# Antibody variants against a SpoVT-AbrB domain-containing protein

The target was a SpoVT-AbrB domain-containing protein from Cytophagales: MKLQNGHIIIPADVFSRILEGEEQVNLVYYPERNQLLFAGKSKVFFEKLHKTKWQRLKDKNAQGDKSLFVREILLDYDLDDTDRVLTCEIKTTGIISIELA

The starting antibody Fv, numbered sequentially along each chain, was: VH: EVQLVQSGAEVKKPGSSVKVSCKASGGSFTDHAFSWVRQAPGQGLEWMGGIMPVFGKINYAQKFQGRVTITADESTSTAYMELSSLRSEDTAVYYCARRDLRETQKYHSWGQGTLVTVSS VL: NFMLTQPHSVSESPGKTVTISCTRSSGDVGSDYNYWYQQRPGSAPTTVIYRDDERPSGVPDRFSGSIDSSSNSASLTISGLKTEDEADYYCQSRDRSSRVKVFGGGTKLTVL

The two are predicted to dock like this:
């Protein structure tokens, strides 16, 4: 996954594997751990465990890549918004963890 | 409920240093960003620098680089600004401002200000 | 860095509407958030607009903020002017690359 123009770009193959059928995600940022967590909105347990906000996944391109808007988090926490490859982990629960800083 | 209480007014000689404190009450200290802003008599607001304690991230305005040191002490919920090599032009009211990083209302609360007078 | 340019002063009658401009000299006005602060004589500033167009709790809804890409500016609009609105107003933004905050020069609002 990569950061591009204030969006996380989710490759089509990753979307198909872990977010298939999802139109929305819940997300939260924990600055102490430098950790953005998100999961498909169908994973109701994630919303129960965390104070999340939801958003709609946007189509990035014809290849089926998706985008997730994170510019507000980048600005609020004064994080580097330079386009880059992101370190990510996909948990067995289907939660995606990303290091934004 | 959020209050920022700054240290008292100071009179300093040219060439000395001043350290202003800003004690925060209410909320978690690490959930905030702190800025230091000064205002010379009859002048506008001038940003000096800021700290984001959760990351230990510090930024300074280029004008003050090398003369200003901004620190934070989580155990006392206090932010500090130290300005060295004082000149008469540094006579100003020095404000701290705090922005909440995690709440839905992410706006600045301001301290009462600290008058620093630099005179010979 | 960039500069934020405000008019030195504006005046308008009670009950009327005033708009205070804040023009950014370089980089897009939308590249980072714009803030507005009110300062009465002898007092610390208080926030009246944050994140371009949001109001703190307790700020009347007659205060509104906006940005305009074509003029590269932020604006504070105060409708239904009251004598208590007489103050200095400052805009503020941030340089996206250096993370340095920049204030406008301030605008003295007189309510006649």
């Amino acid at each position: 996954m990569k950061l591009q123009n204030g969006h996380i770009i989710i490759p089509a193959d990753v979307f198909s594997r872990i977010l298939e059928g999802e139109e929305q995600v819940n997300l939260v940022y924990y600055p102490e751990r430098n950790q953005l967590l998100f999961a498909g909105k169908s994973k109701v347990f994630f919303e129960k465990l965390h104070k999340t906000k939801w958003q709609r996944l946007k189509d990035k391109n014809a290849q089926g890549d998706k985008s997730l808007f994170v510019r507000e988090i980048l600005l609020d926490y004064d994080l580097d918004d330079t386009d880059r490859v992101l370190t990510c982990e996909i948990k067995t629960t289907g939660i995606i963890s990303i290091e934004l800083a | 409920e959020v209050q920022l209480v700054q240290s008292g007014a100071e009179v300093k000689k040219p060439g000395s240093s001043v350290k202003v404190s800003c004690k925060a009450s209410g909320g978690s200290f690490t959930d905030h960003a702190f800025s230091w802003v000064r205002q010379a008599p009859g002048q506008g607001l001038e940003w000096m620098g800021g700290i984001m304690p959760v990351f230990g991230k510090i930024n300074y305005a280029q004008k003050f680089q090398g003369r200003v040191t901004i620190t934070a002490d989580e155990s006392t919920s206090t932010a500090y600004m130290e300005l060295s090599s004082l000149r008469s032009e540094d006579t100003a009211v020095y404000y701290c401002a705090r922005r909440d990083l995690r709440e839905t209302q992410k706006y600045h609360s301001w301290g009462q200000g600290t008058l620093v007078t630099v005179s010979s | 860095n960039f500069m934020l340019t405000q008019p030195h002063s504006v005046s308008e009658s009670p009950g009327k509407t005033v708009t205070i401009s804040c023009t950014r000299s370089s980089g897009d006005v939308g590249s980072d958030y714009n803030y507005w602060y009110q300062q009465r004589p002898g007092s610390a500033p208080t926030t009246v607009i944050y994140r371009d167009d949001e109001r703190p709790s307790g700020v009347p809804d007659r205060f509104s903020g906006s940005i305009d890409s074509s003029s590269n500016s932020a604006s504070l609009t105060i409708s239904g002017l009251k004598t208590e609105d007489e103050a200095d107003y400052y805009c503020q933004s941030r340089d996206r690359s250096s993370r340095v905050k920049v204030f406008g020069g301030g605008t003295k609002l007189t309510v006649l």

Nothing was measured in the laboratory, and every structure and outcome was a computational prediction.

## The light chain loops near target L75 and D78

The first design, R to Y at position 99 of the light chain, showed a decline in predicted affinity from the starting sequence. In CDR-L3, light R99 had rested against target D78, a loop residue, and formed a salt bridge with it. Tyrosine offered bulk but no positive charge to pair with the carboxylate, which may account for the decline. The mutant could not be placed reliably on the target, however, so its contacts were unknown. The starting design remained the parent sequence.

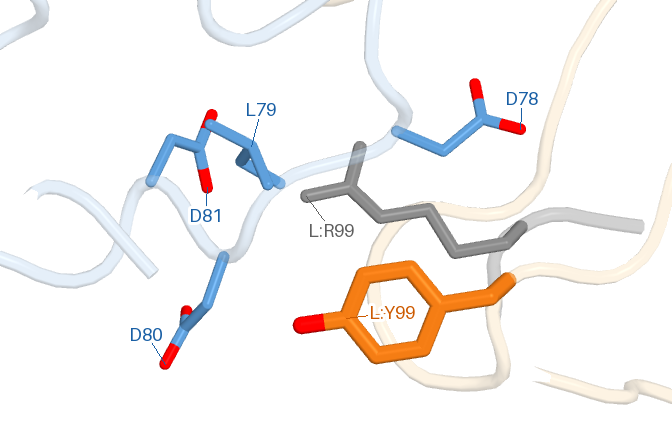
R to Y at light position 99 beside target D78, L79, D80 and D81, with the old side chain in gray, the new one in orange and target residues in blue. These views use one predicted model apiece and draw its polar contacts as dashes; only those that persist from model to model count as bonds in the text.

Following R to V at position 94 of the light chain, the antibody was predicted to bind less tightly. This CDR-L3 arginine had donated a hydrogen bond to the backbone of target L75 while lying against target D78 in a salt bridge. The model gave no dependable arrangement for the mutant, but a short, nonpolar valine could supply neither polar interaction. The mutation was not kept.

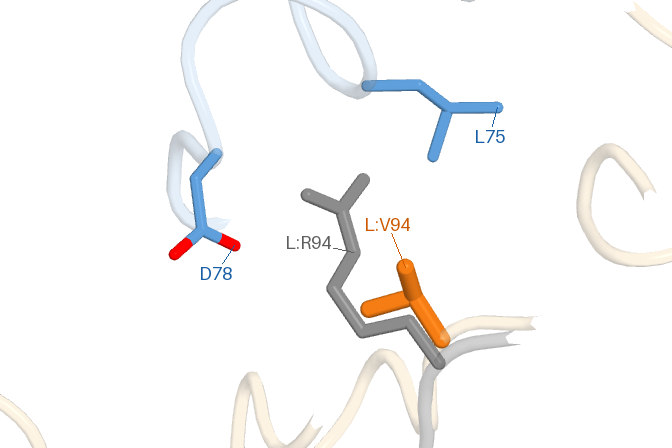
R to V at light position 94, with the variant laid onto the earlier design's pose near target L75 and D78.

With S to K at position 31 of the light chain, the modelled hold on the target was neither appreciably tighter nor looser. The serine, in CDR-L1, had only grazed target R71 and L75, whereas the longer lysine reached a hydrogen bond with target N5. Elsewhere, heavy K106 lost its packing and salt bridge with target D76, and light R94 lost its hydrogen bond to the backbone of target L75. Gain and losses may have offset one another, and the parent sequence was retained.

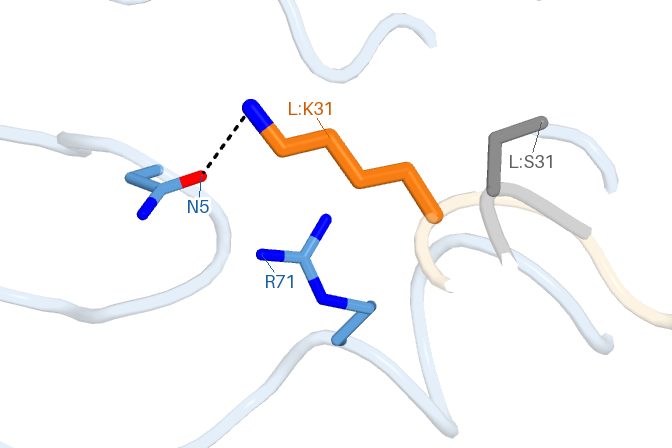
S to K at light position 31, shown with target N5 and R71.

The mutation R to Y at position 94 of the light chain destabilized the predicted complex. It removed the arginine that had linked the backbone of target L75 with the side chain of target D78, and no trustworthy binding geometry emerged in its place. Since a large aromatic residue had now ranked lower just as valine had, size alone seemed unlikely to be what this position required. Arginine stayed.

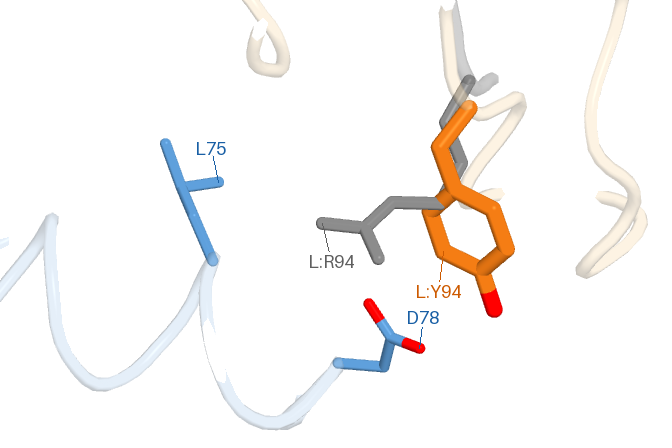
R to Y at light position 94, shown with target L75 and D78.

Changing Y to L at position 33 of the light chain left the antibody a much weaker predicted binder. In the parent sequence, this CDR-L1 tyrosine lay against L75 in a helical part of the target. Leucine was also hydrophobic, so the result suggested a need for the broad ring or its polar group. The mutant's placement was too uncertain to distinguish these explanations, and the design was set aside.

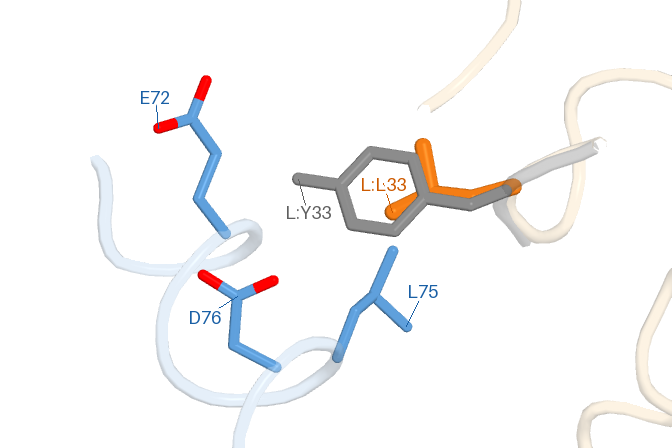
Y to L at light position 33, with the variant laid onto the earlier design's pose near target E72, L75 and D76.

## The helical surface from target R71 to Y77

For R to N at position 99 of the heavy chain, predicted affinity fell far below that of the parent sequence. Heavy R99, in CDR-H3, had made a hydrogen bond to the backbone of target D76. Asparagine can also donate hydrogen bonds, but it is shorter and neutral, and probably lacked the reach or charge suited to this acidic surface. No reliable complex was obtained to confirm this, and the arginine was kept.

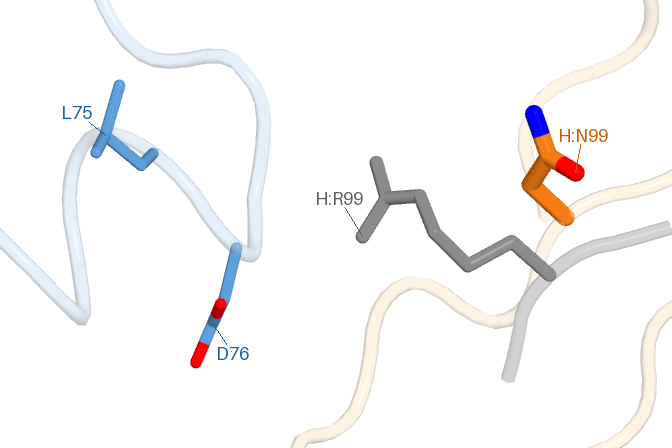
R to N at heavy position 99, shown with target L75 and D76.

After S to D at position 31 of the light chain, the antibody was expected to bind far more tightly. Where serine had made only glancing contact with target R71 and L75, the aspartate formed a hydrogen bond to R71 through its own backbone, and the antibody shifted on the target. Heavy R99 gained salt bridges with target E72 and D76, and heavy M52 came against target D76. In exchange, heavy V54 left target P31 and E32, and heavy F55 left target L79.

An acidic residue near target R71 may have encouraged the shift, although lysine at the same position had carried no clear penalty, so local charge was an incomplete explanation. The benefit more plausibly arose from the rearranged interface as a whole. This design became the parent sequence.

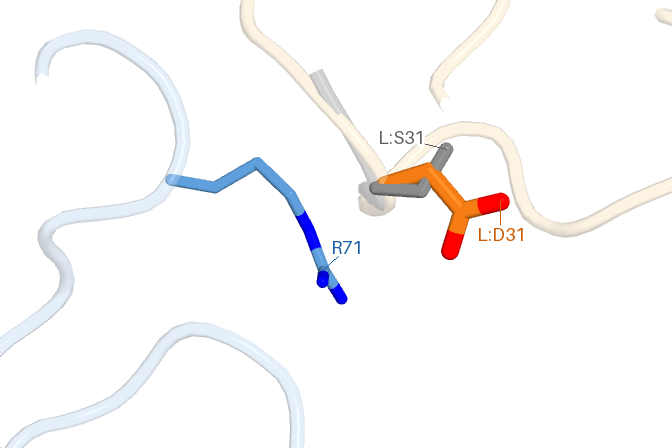
S to D at light position 31 near target R71, with the old binder laid onto the new pose.

With L to W at position 101 of the heavy chain, the computed hold on the target was looser than that of the new parent sequence. The CDR-H3 leucine had contacted both target D76 and Y77, while tryptophan touched only Y77. Salt bridges from heavy K106 to target D76 and from light E54 to target K53 disappeared, although one formed between heavy D31 and target K51. The bulky indole may have disturbed the surrounding fit, and leucine was retained.

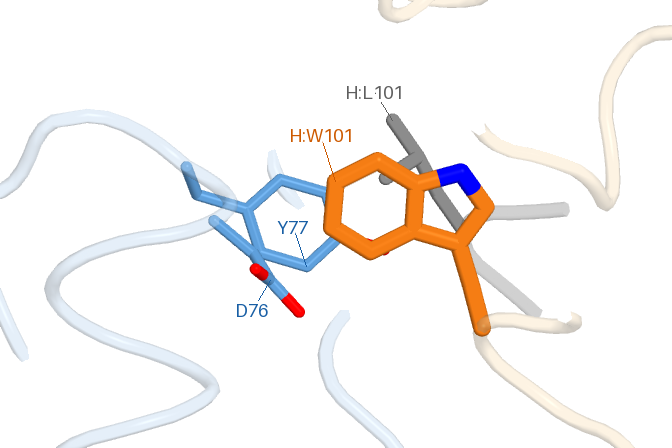
L to W at heavy position 101, shown with target D76 and Y77.

The mutation Y to W at position 33 of the light chain left the predicted stability of the complex about the same. In the shifted arrangement, tyrosine lay against target F69 and E72, and tryptophan did likewise. Heavy R99 gained packing against target E72, and heavy T104 formed a hydrogen bond with target T52, backbone to backbone. Against this, light D32 approached the like charge of target E72, heavy M52 left target Y77, and the salt bridges from heavy K106 to target D76 and from light E54 to target K53 were lost. A different aromatic ring thus appeared acceptable, but it was not carried forward.

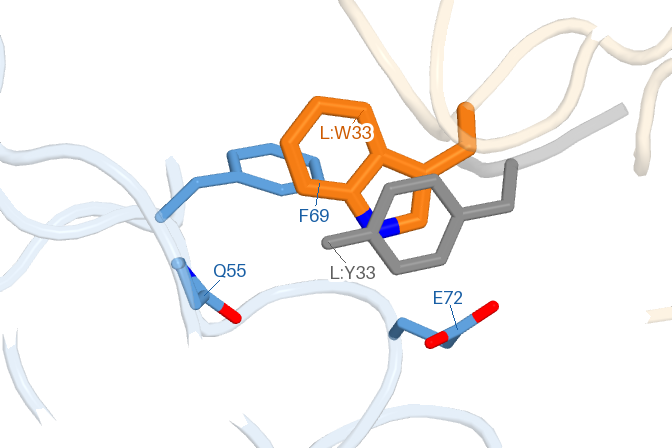
Y to W at light position 33, shown with target Q55, F69 and E72.

Changing L to Y at position 101 of the heavy chain gave a roughly equally good predicted binder. Like tryptophan, tyrosine kept the contact with target Y77 and gave up that with target D76. Heavy M52 parted from target Y77, heavy K106 lost its salt bridge to target D76, and light D32 drew near the similarly charged target E72. Light D53, meanwhile, gained a salt bridge with target R56. Because both aromatic variants lost the D76 contacts, that loss alone could not explain the result for tryptophan; the smaller ring may have been easier to accommodate. The parent sequence was unchanged.

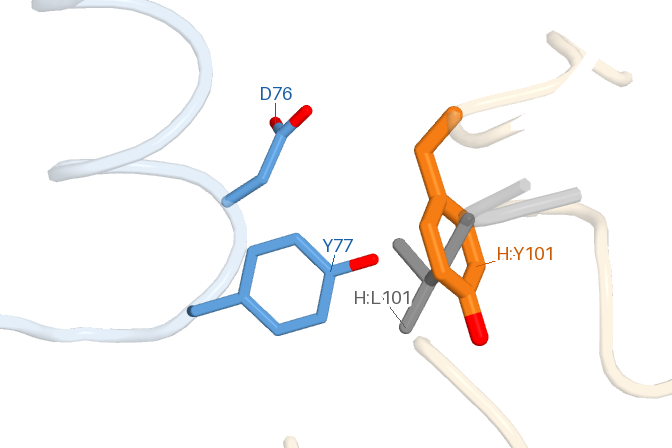
L to Y at heavy position 101, shown with target D76 and Y77.

## CDR-L3 and the target's aspartates

For R to F at position 94 of the light chain, predicted affinity declined steeply. In the current parent sequence, the arginine rested on target L75 and formed a salt bridge with target D76. Phenylalanine settled against target F69, E72 and L75, and the antibody moved. The backbone of light G30 bonded to target K58, light D31 formed a hydrogen bond with target N5, and light D32 met target R71. However, heavy K57 lost its salt bridge to target D78, while target D76 lost both its packing with heavy L101 and its salt bridge with heavy K106. The new contacts apparently could not replace the pairing with these aspartates, and the mutation was dropped.

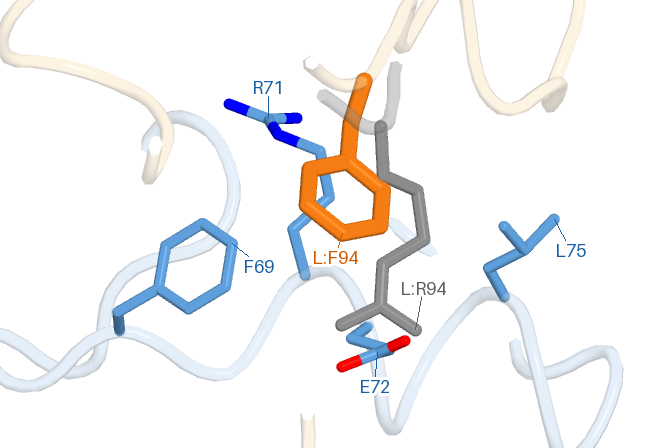
R to F at light position 94 near target F69, R71, E72 and L75, with the old binder laid onto the new pose.

Following R to H at position 99 of the light chain, the antibody was predicted to bind about as tightly as the parent sequence. Arginine had contacted target L75, paired with the charge of target D78 and made a hydrogen bond to the backbone of target L79. Histidine lay against L75 and D78 without either polar interaction. Heavy K106 exchanged its salt bridge to target D76 for contact with target K53, and heavy M52 left target Y77. The salt bridge from light position 99 therefore seemed dispensable here. Tyrosine's earlier decline might have reflected its larger ring or the different parent sequence. Arginine was retained.

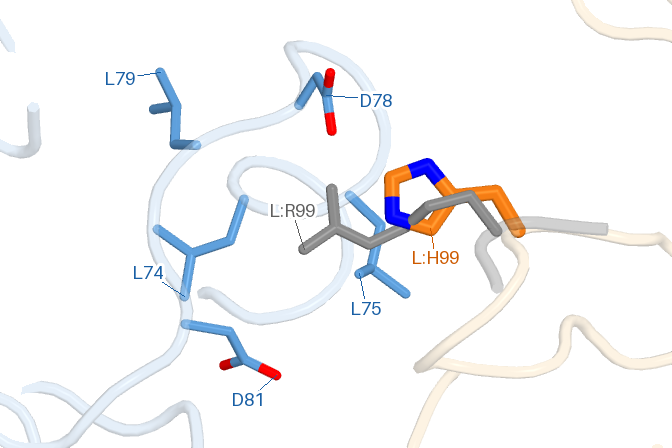
R to H at light position 99, shown with target L74, L75, D78, L79 and D81.

With R to K at position 94 of the light chain, the modelled hold on the target was far looser. Arginine's packing against target L75 and salt bridge with target D76 gave way to a complex that could not be modelled with confidence. Lysine preserved the positive charge, so charge alone appeared insufficient. Together with the valine, tyrosine and phenylalanine designs, this pointed to a need for the flat guanidinium group, which can donate hydrogen bonds in several directions. The parent sequence stood.

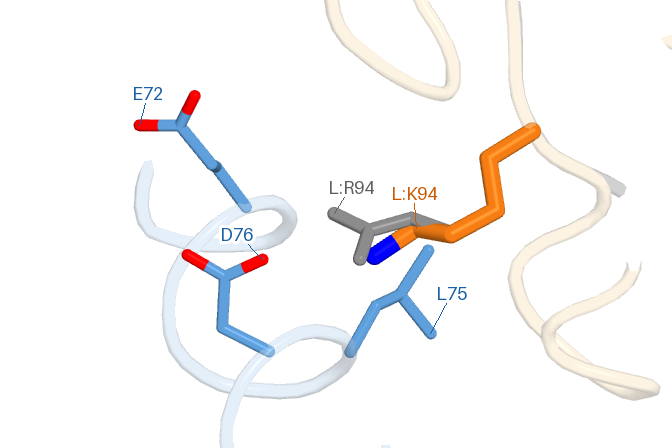
R to K at light position 94, with the variant laid onto the earlier design's pose near target E72, L75 and D76.

## The surfaces around target K53 and F69

The mutation E to P at position 103 of the heavy chain stabilized the predicted complex. The CDR-H3 glutamate had lain against target V28, on a strand, and the target loop residues T52 and K53. Proline kept only the contacts with V28 and K53, so the contacts did not explain the gain. Removing a carboxylate that sat at the interface without a salt bridge may have lowered the cost of shedding water. The mutation joined light D31 in the parent sequence.

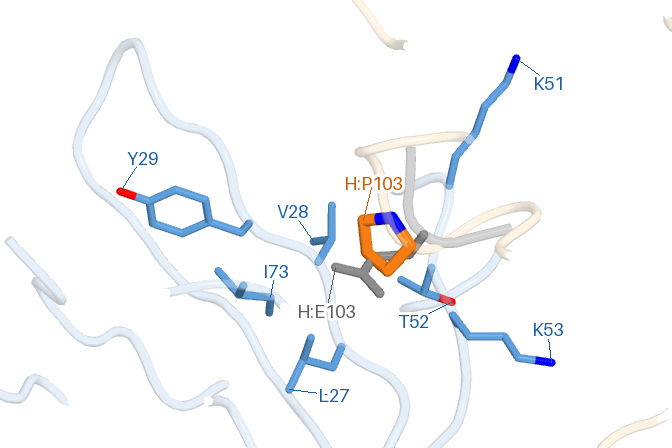
E to P at heavy position 103, shown with target residues including V28, K51, T52 and K53.

Changing Y to D at position 50 of the light chain left a far weaker binder in the prediction. This framework tyrosine had formed a hydrogen bond with target K53, whereas aspartate made no consistent contact with the target. Although its charge complemented lysine, it was probably too short to reach. Packing was also lost between heavy K57 and target D78 and between light R99 and target L75, as was the salt bridge from heavy R102 to target E32. Tyrosine was kept.

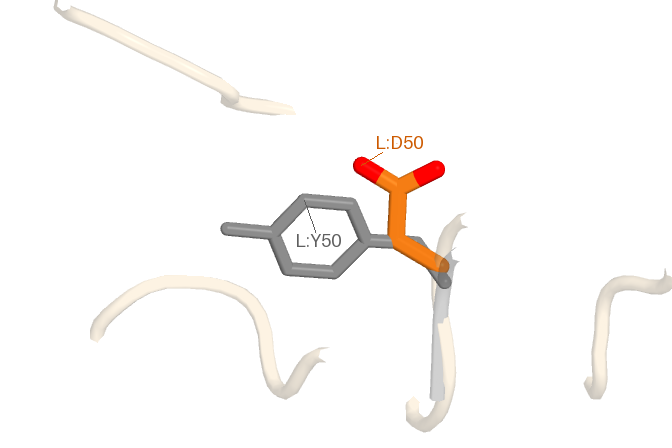
Y to D at light position 50, with the old binder laid onto the new pose and no target residue close enough to be drawn.

For Y to S at position 33 of the light chain, computed affinity dropped sharply from that of the parent sequence. Serine formed a hydrogen bond with target E72 but did not reproduce the ring's packing against target F69 and E72. Salt bridges from light R51 to target E72 and from light E54 to target K53 were lost, along with the packing of heavy K57 against target D78. A small polar group seemed a poor substitute for an aromatic surface, and the design was not adopted.

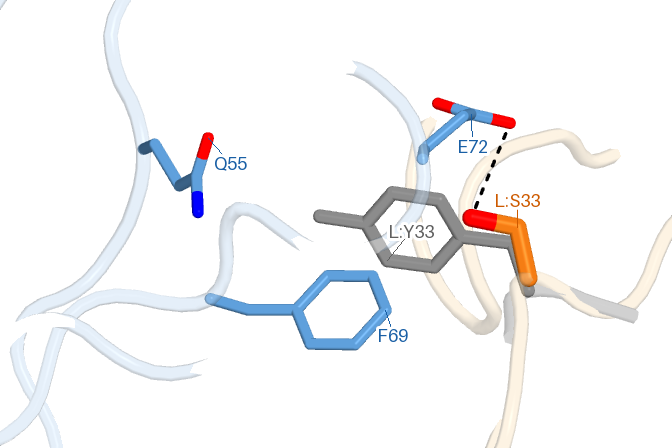
Y to S at light position 33, shown with target Q55, F69 and E72.

After P to G at position 103 of the heavy chain, the antibody was predicted to bind more tightly. Proline had rested against target V28 and K53, while glycine merely brushed target K51, T52 and K53. The neighbouring heavy T104, however, gained contact with target T52. Since rigid proline had outranked glutamate and flexible glycine now outranked proline, decreasing side chain size fitted the series better than loop stiffening did. Glycine was carried into the parent sequence.

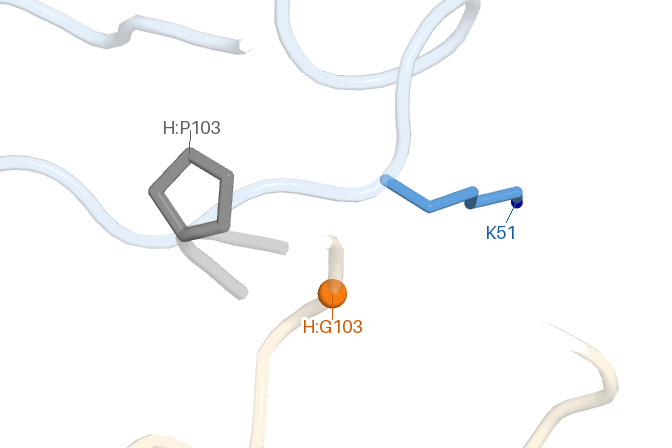
P to G at heavy position 103 near target K51, with the old binder laid onto the new pose.

With Y to A at position 33 of the light chain, the predicted hold on the target was much looser. Alanine still touched target F69 but no longer reached target E72. Light R51 came against target Q55 and F69, and the backbone of light D53 bonded to target R56. Meanwhile, heavy K57 lost its packing with target D78, heavy T104 left target T52, and light E54 lost its salt bridge to target K53. As with leucine and serine, the missing ring was the likeliest cause, and tyrosine remained.

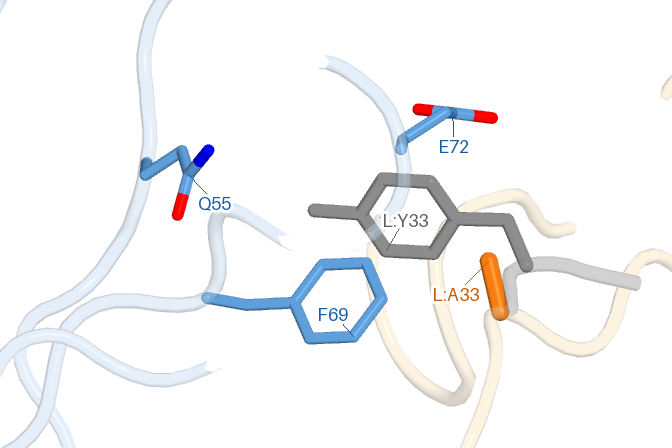
Y to A at light position 33, shown with target Q55, F69 and E72.

## The interface as a whole

The best design ranked far above the start, from which it differed by S to D at light position 31 and E to G at heavy position 103. Its sequence was: VH: EVQLVQSGAEVKKPGSSVKVSCKASGGSFTDHAFSWVRQAPGQGLEWMGGIMPVFGKINYAQKFQGRVTITADESTSTAYMELSSLRSEDTAVYYCARRDLRGTQKYHSWGQGTLVTVSS VL: NFMLTQPHSVSESPGKTVTISCTRSSGDVGDDYNYWYQQRPGSAPTTVIYRDDERPSGVPDRFSGSIDSSSNSASLTISGLKTEDEADYYCQSRDRSSRVKVFGGGTKLTVL

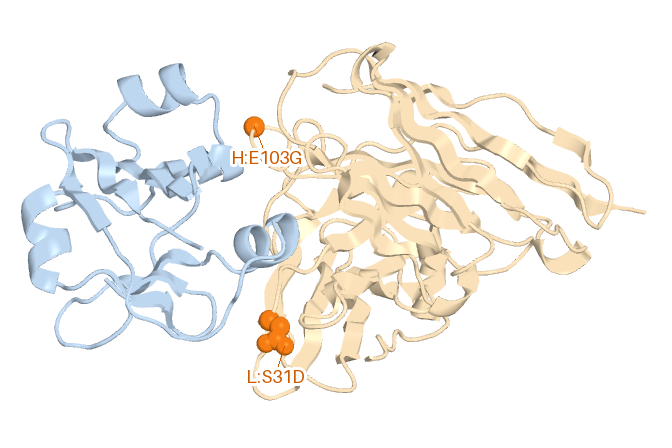
The whole final complex, with the target in pale blue, the binder in pale orange and the side chains that differ from the start as orange spheres.

The predictions favored a binder that met the target's acidic residues with long, basic side chains. In the confidently modelled final complex, heavy R99 paired with target E72 and D76, light R94 with target D76, heavy K57 and light R99 with target D78, and light R96 with target D81. Arginine was preferred over every replacement tried at light position 94, including lysine, and over asparagine at heavy position 99. Light position 99 accepted histidine, although tyrosine had ranked lower in the starting design.

Around these charges, the predictions favored an aromatic ring at light position 33 against target F69 and E72, tyrosine at light position 50 to reach target K53, and leucine or tyrosine at heavy position 101 against target Y77. They also favored aspartate at light position 31 beside target R71, and minimal bulk at heavy position 103 beside the target loop from K51 to K53. The changes to avoid, by these predictions, were replacing light R94, shortening heavy R99 or light Y50, removing the ring at light position 33, and placing tryptophan at heavy position 101.